Scientist: How does a nanobody grip a surface where greasy methionine and aromatic rings lie among charges of both signs? The target is a bacterial Phage-Barnase-EndoU-ColicinE5/D-RelE like nuclease 2 domain-containing protein.

Target sequence: MDIVSTISKNGISIRLTDERWKHIILMHPALENKQAQILSTVKNPEYIFKGKGEELLAVFALSKRSYIVVVYKETENDGFIITAYETTDKLWLFKKEIIWNKLS

Starting nanobody: EVQLVESGGGLVQPGGSLRLSCAASGYTDDIGQMGWYRQAPGKGREFVAAIERTGSTNYADSVKGRFTISRDNSKNTVYLQMNSLRAEDTAVYYCAASLRDSLGITYWGQGTQVTVSS

In silico complex, binder last:
């Protein structure tokens, strides 16, 4: 079982398990060659939005019209990536509550 | 909380066409991507096509140029137009829907059989 990890803005280790990675590429094949971008988006996002429940959405612009969204969860000591996707639905995405913003 | 119901499968000759439909019901507000997957006997489930709420599409290489995915957001319904069907397209076709900002939850339909046979 292979595990890679990154560090969130809260300094928490965020794991991407092999099982979660296989889920991501099955469901979102456009991300097949973007594992490094997924990890870097958690580490160096442009925005972090509040998801539903306890999820966090780390976001980075891939182009003028597309964003990578990495859905993750963290506790005080540990965290993991749930899924990731690309979206062009900026209006929906930016209606969410901002937890953190790179420019602030 | 989301139910997916596929329809439109059947038996068709090589070179023929079918159109699959998948209607989503229940809590559909957070559905982002909808798509189609297929599973042939003795094989794993493989990606066929997906469409985002905004209309952006993605296709497996094996179906590009032959299959077209489309979506009617007002009906929460996704369609797969399958043209120039081949024997290797024979499979159970599953509809899938992914939520945009939840626990990575994916909903699956029950599947509809597509058989391409002369």
């Amino acid at each position: 079982m292979d595990i890679v990890s990154t560090i969130s803005k809260n300094g928490i280790s965020i794991r991407l398990t092999d099982e979660r990675w296989k889920h991501i590429i099955l469901m979102h094949p456009a991300l097949e060659n973007k594992q490094a971008q997924i990890l870097s988006t958690v580490k160096n996002p442009e925005y972090i939005f509040k998801g539903k429940g306890e999820e966090l959405l780390a976001v980075f612009a891939l182009s003028k019209r597309s964003y990578i969204v990495v859905v993750y969860k963290e506790t005080e000591n540990d965290g993991f990536i749930i899924t990731a996707y690309e979206t062009t639905d900026k209006l929906w995405l930016f209606k969410k509550e901002i937890i953190w913003n790179k420019l602030s | 909380e989301v139910q997916l119901v596929e329809s439109g499968g059947g038996l068709v000759q090589p070179g023929g066409s079918l159109r699959l439909s998948c209607a989503a019901s229940g809590y559909t507000d957070d559905i982002g991507q909808m798509g189609w997957y297929r599973q042939a006997p003795g094989k794993g489930r493989e990606f066929v096509a997906a469409i985002e709420r905004t209309g952006s599409t993605n296709y497996a290489d094996s179906v590009k140029g032959r299959f077209t995915i489309s979506r009617d957001n007002s009906k929460n319904t996704v369609y797969l137009q399958m043209n120039s069907l081949r024997a290797e397209d024979t499979a159970v076709y599953y509809c899938a829907a992914s939520l945009r900002d939840s626990l990575g939850i994916t909903y699956w339909g029950q599947g509809t059989q597509v058989t391409v046979s002369s």

Colleague: The structures and changes in binding are all predicted, not measured. Numbering runs sequentially along each chain, without an antibody scheme, and residues are the binder's unless assigned to the target.

Scientist: In CDR3, Leu99 has no steady contact, and Ser102 grazes target Glu55, Val71 and Ile82. Does Leu99 to Trp with Ser102 to Gly disrupt association?

Colleague: Yes, predicted association is disrupted. No reliable pose emerges, so contacts cannot say why.

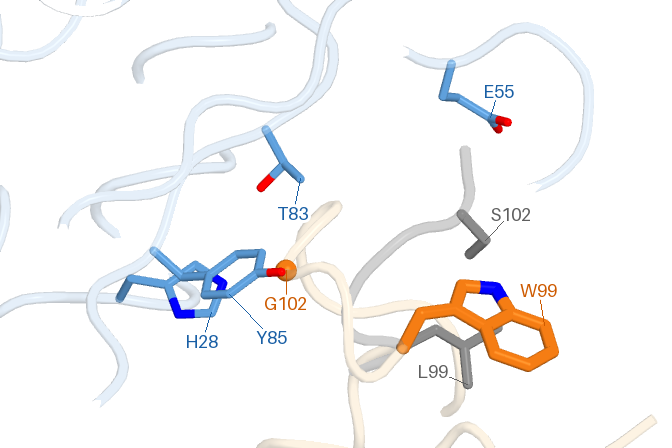
Leu99 to Trp and Ser102 to Gly, old side chains gray and new orange, with target His28, Glu55, Thr83 and Tyr85 in blue. Dashes in these pictures mark polar contacts in a single prediction; the text goes by what most predictions agree on, which may be fewer bonds.

Scientist: Asp30 salt-bridges target Lys52. Asp101 salt-bridges target Lys96, shares a backbone hydrogen bond with its Lys52, and rests against its Leu57 and Trp92. What happens with Asp30 to Arg and Asp101 to Ala?

Colleague: Predicted binding decreases, with no dependable pose. Removing two acids that face lysines may contribute.

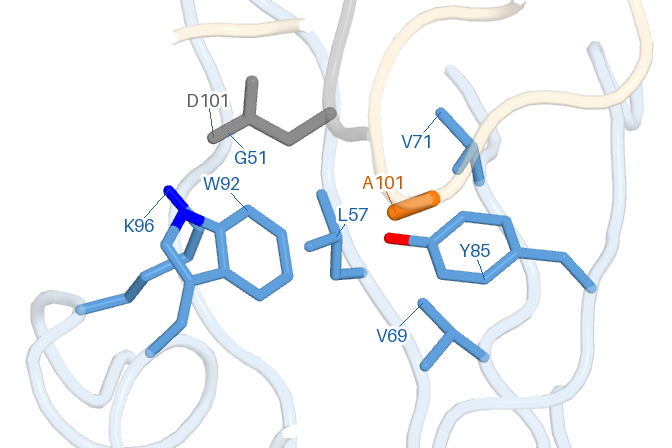
Asp101 to Ala, with target Leu57, Trp92 and Lys96.

Scientist: Tyr27, in CDR1, hydrogen-bonds to target Lys52. Classify Tyr27 to Arg with Asp101 to Gln.

Colleague: Affinity-reducing, as modelled. Placement is uncertain, though arginine might repel that lysine.

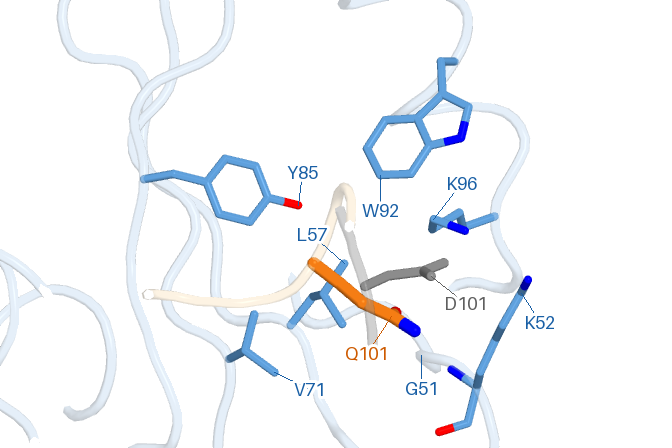
Asp101 to Gln, with target Lys52, Trp92 and Lys96.

Scientist: Asn58, in CDR2, brushes target Ala30. Does Asn58 to Ser with Asp101 to Asn disrupt association?

Colleague: Yes, in the prediction, and the pose is unresolved. Asparagine keeps aspartate's size without its charge, but either mutation could be responsible.

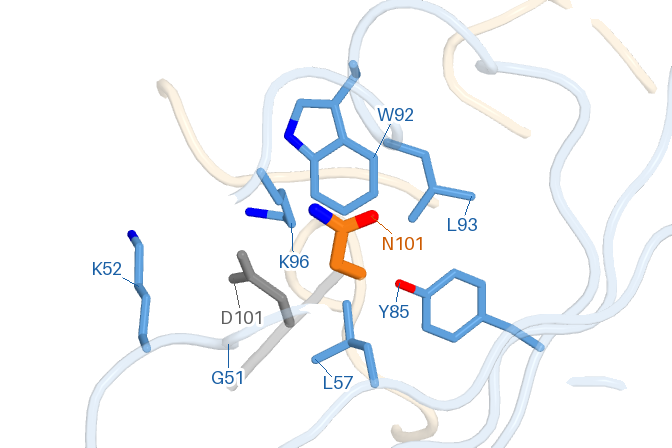
Asp101 to Asn, with target Lys52, Leu57 and Lys96.

Scientist: Glu52, in CDR2, hydrogen-bonds to target Thr87 and Thr88. What follows from Glu52 to Asp with Asp101 to Phe?

Colleague: Computed binding decreases, without a clear pose. The shorter acid may fall short of those threonines.

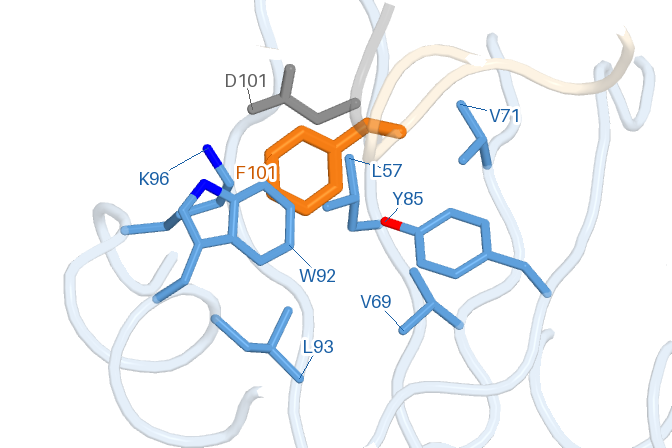
Asp101 to Phe, with target Leu57, Tyr85 and Trp92.

Scientist: Gly104, in CDR3, skims target His23, Ile82 and Thr83. Classify Gly104 to Pro with Asn58 to Asp.

Colleague: Predicted to be affinity-reducing. There is no trustworthy pose, but proline could restrict a backbone that glycine leaves flexible.

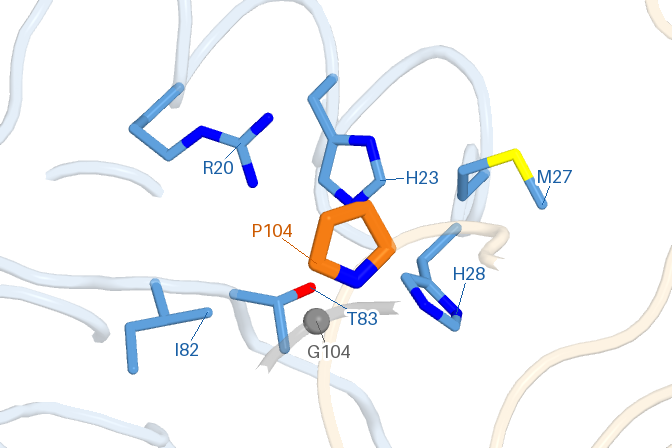
Gly104 to Pro, with target His23, Ile82 and Thr83.

Scientist: Arg100, in CDR3, salt-bridges target Asp89, leans on its Trp92 and makes a backbone hydrogen bond to its Tyr85. Does Arg100 to Ser with Tyr27 to His disrupt association?

Colleague: No, predicted association is essentially unaffected, and the start remains the running best. Ser100 keeps the contacts with target Tyr85 and Trp92, while His27 holds nothing steadily, and Gln33 and Tyr37 lose hydrogen bonds. Arg53 picks up target Asp89 and Trp92, perhaps compensating.

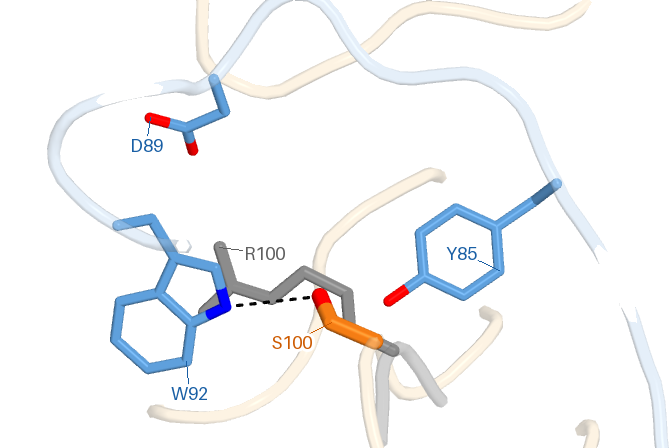
Arg100 to Ser, with target Tyr85, Asp89 and Trp92.

Scientist: Leu103, in CDR3, lies against target Glu55 and hydrogen-bonds to it through the backbone. What happens with Leu103 to Tyr and Asp101 to Tyr?

Colleague: Binding is expected to decrease. The pose is uncertain, and two added rings may crowd the loop.

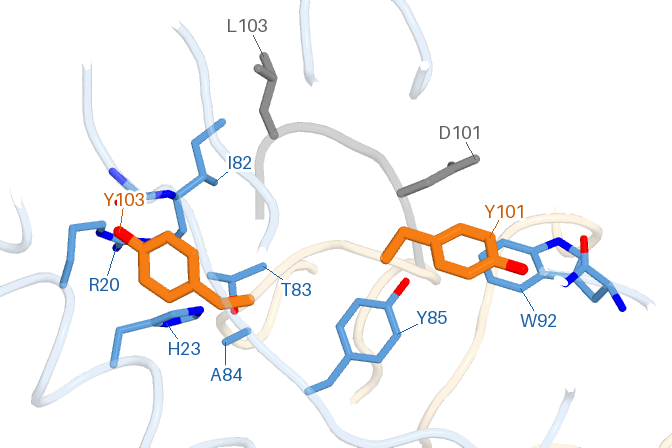
Leu103 to Tyr and Asp101 to Tyr, with target Ile82, Tyr85 and Trp92.

Scientist: Thr54, in CDR2, hydrogen-bonds to target Thr88 and touches its Asp89. Classify Thr54 to His with Gly104 to His.

Colleague: Affinity-reducing, by prediction, with no settled pose. Either position may lack room for a ring.

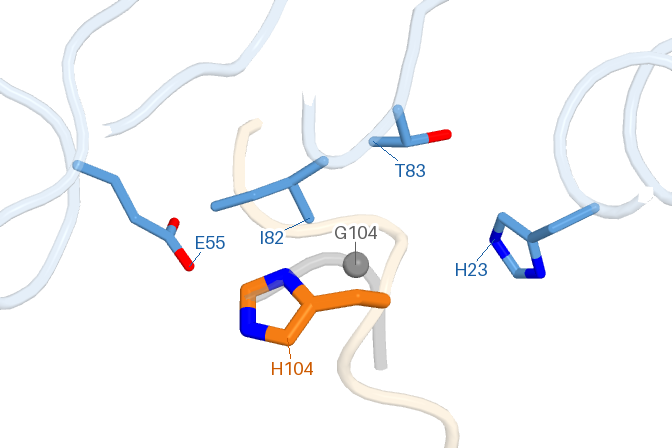
Gly104 to His, with target His23, Glu55, Ile82 and Thr83.

Scientist: Leu99 still lacks a partner, and Arg100 still pairs with target Asp89. Does Leu99 to Trp with Arg100 to Tyr disrupt association?

Colleague: No, predicted association is greatly promoted, and this becomes the running best. Tyr100 keeps the backbone bond, nestles against target Tyr85, Thr87, Asp89 and Trp92, and hydrogen-bonds to that threonine. Arg53 takes over the salt bridge, while hydrogen bonds to target Leu26 and His28 disappear. An aromatic ring probably suits this aromatic patch, though Trp99, without steady contacts, could help indirectly.

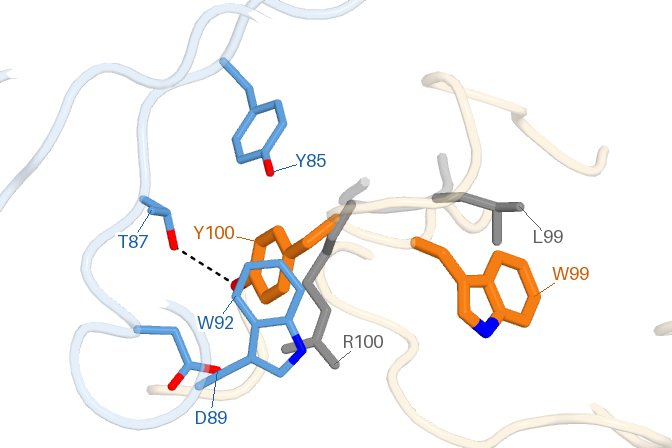
Leu99 to Trp and Arg100 to Tyr, with target Tyr85, Thr87, Asp89 and Trp92.

Scientist: With Tyr100 on that patch, Ser102 just grazes target Lys52. What happens with Tyr100 to Thr and Ser102 to Thr?

Colleague: Modelled binding decreases. Thr100 has no steady contact, although Thr102 meets target Lys52, and Asp101 and Leu103 regain backbone bonds. Those gains apparently cannot replace the ring.

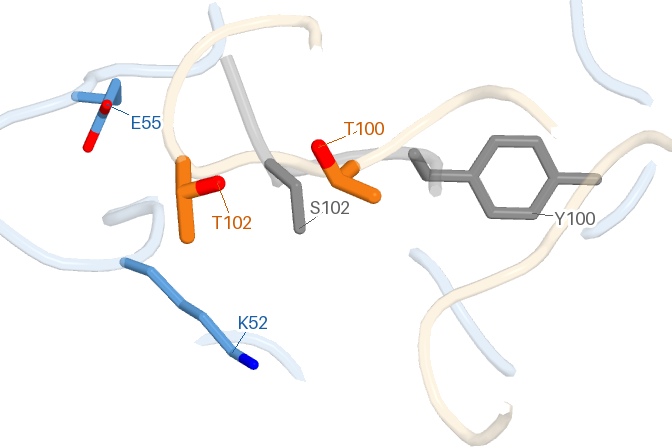
Tyr100 to Thr and Ser102 to Thr, with target Lys52 and Glu55.

Scientist: Ser56, in CDR2, only brushes target Thr88. Classify Ser56 to Gly.

Colleague: Strongly affinity-reducing, as computed. Gly56 has no steady contact, and Tyr37 gains one with target Leu26. That hardly explains the drop; glycine may loosen CDR2.

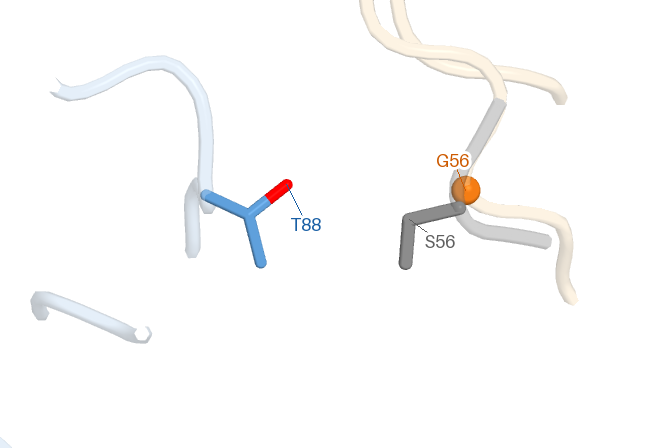
Ser56 to Gly, with target Thr88.

Scientist: Asp101 now touches target Trp92 and salt-bridges its Lys96. Does Asp101 to Glu disrupt association?

Colleague: Yes, predicted association is severely disrupted. Glu101 keeps the salt bridge but lies against target Gly51, Lys52 and Leu57. Charge alone seems insufficient, and the longer acid may displace the loop.

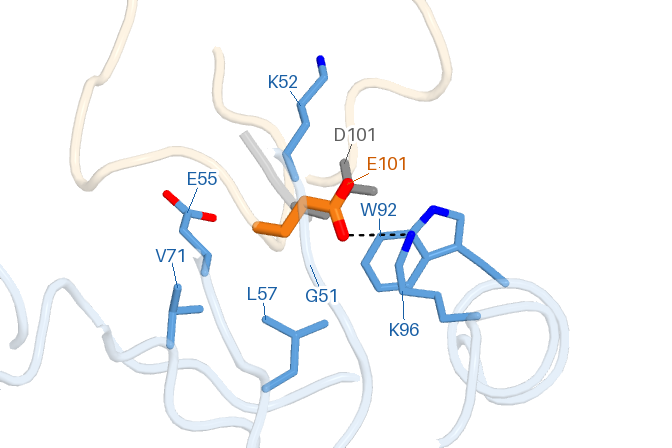
Asp101 to Glu, with target Gly51, Lys52, Leu57 and Lys96.

Scientist: Thr54 still bonds to target Thr88 and rests on its Asp89. What happens with Thr54 to Ser?

Colleague: Predicted binding decreases sharply, leaving no credible pose. Serine keeps the hydroxyl, so threonine's methyl probably supplies packing or orients the hydrogen bond.

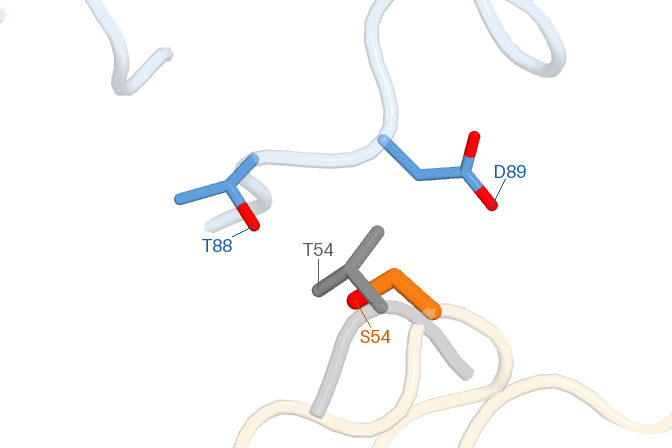
Thr54 to Ser, with target Thr88 and Asp89.

Scientist: Ser98, in CDR3, has no steady partner, and Ser102 skims target Lys52. Classify Ser98 to Leu with Ser102 to Gly.

Colleague: Affinity-enhancing in the prediction, so both join the running best. Leu98 meets target Met27, Gly102 grazes target Lys52, Glu55 and Val71, and Tyr100 leaves target Asp89. Covering the greasy methionine may help, as may a more flexible loop. Trp99 and Gly102, unfavorable together in the first round, now coexist, so context seems to matter.

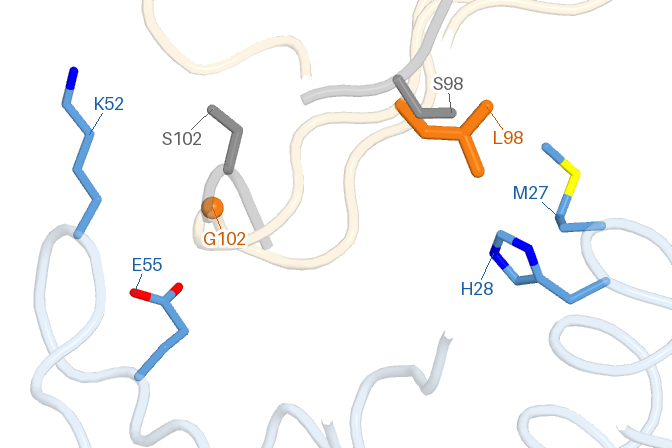
Ser98 to Leu and Ser102 to Gly, with target Met27, His28, Lys52 and Glu55.

Scientist: Arg53, in CDR2, salt-bridges target Asp89 and leans on its Trp92. Asp101 now touches target Gly51 and Lys52 while pairing with its Lys96. Does Arg53 to Met with Asp101 to Met disrupt association?

Colleague: Yes, modelled association is badly disrupted, with no reliable pose. Methionine can form neither salt bridge, but the mutations' effects cannot be separated.

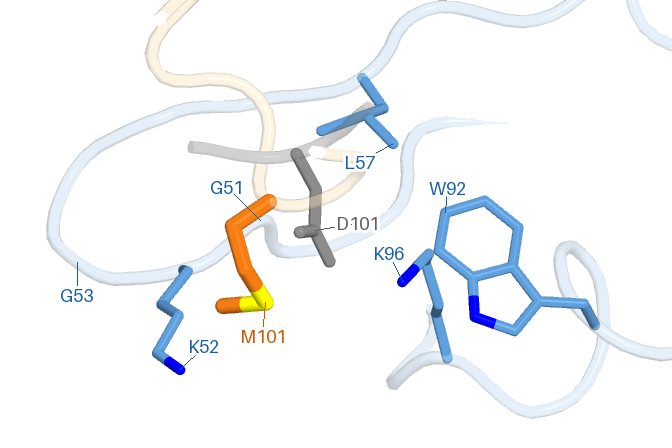
Asp101 to Met, with target Gly51, Lys52 and Lys96.

Scientist: From those same contacts, what happens with Asp101 to Leu alone?

Colleague: Predicted binding increases, making this the running best. Leu101 hydrogen-bonds through its backbone to target Lys96, and Asp29 does likewise to target Trp92, while Leu98 and Thr106 leave target Met27. The salt bridge is evidently dispensable here, and leucine may let the loop settle differently. The earlier uncharged replacements all had companion mutations and different backgrounds, so they never showed that the acid is required.

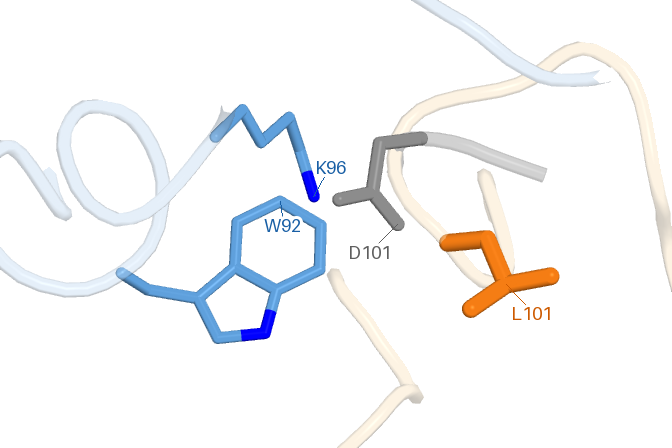
Asp101 to Leu, with target Trp92 and Lys96.

Scientist: Asp29, in CDR1, has that bond to target Trp92, and Gly102's backbone now bonds to target Tyr85. Classify Asp29 to Ile with Gly102 to Tyr.

Colleague: Strongly affinity-reducing, as predicted, and the pose is unresolved. Bulkier side chains may disturb the backbone shapes those bonds need.

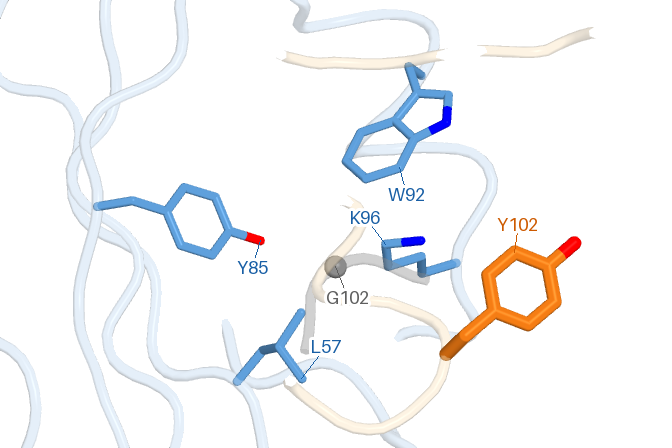
Gly102 to Tyr, with target Leu57, Tyr85, Trp92 and Lys96.

Scientist: Which design comes out best overall?

Colleague: The one carrying Ser98 to Leu, Leu99 to Trp, Arg100 to Tyr, Asp101 to Leu and Ser102 to Gly. It is predicted to bind far better than the start, with a confidently modelled interface.

Final sequence: EVQLVESGGGLVQPGGSLRLSCAASGYTDDIGQMGWYRQAPGKGREFVAAIERTGSTNYADSVKGRFTISRDNSKNTVYLQMNSLRAEDTAVYYCAALWYLGLGITYWGQGTQVTVSS

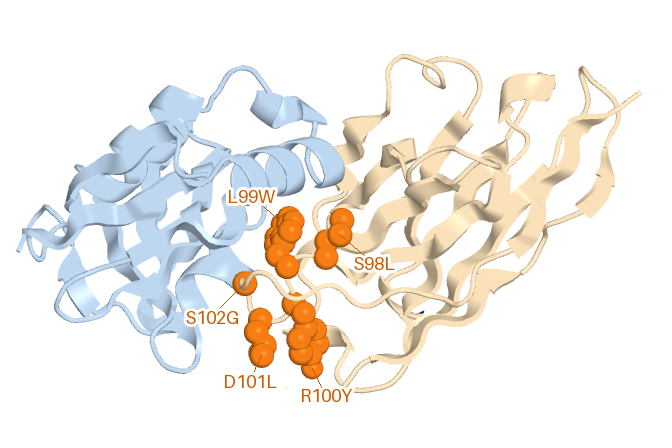
The whole final complex, target pale blue and binder pale orange, with side chains that differ from the start as orange spheres.

Scientist: What does this target want from a binder?

Colleague: The predictions favor a polar CDR2 fitted closely to target Thr87, Thr88 and Asp89. That means a long acid at Glu52, a positive charge at Arg53, a branched, hydroxyl-bearing Thr54 and a small Ser56. Framework aromatics cover the greasy patch, with Tyr37 and Trp108 on target Met27 and Phe47 on target Pro29.

In CDR3, they favor an aromatic ring against target Tyr85, Thr87 and Trp92. Tyr100 first fills that role, but Trp99 holds it in the final model, so the two are best kept together. Leu101, Gly102 and CDR1's Asp29 supply backbone hydrogen bonds, and Leu103 lies across target Gly51, Lys52 and Glu55.

The clearest things to avoid are serine at binder position 54, glycine at 56 and glutamate at 101, each a modest chemical change with a large predicted cost. Replacing Arg53, shortening Glu52 or adding bulk at Gly102 or Gly104 also looks unfavorable, though that evidence comes only from paired mutations.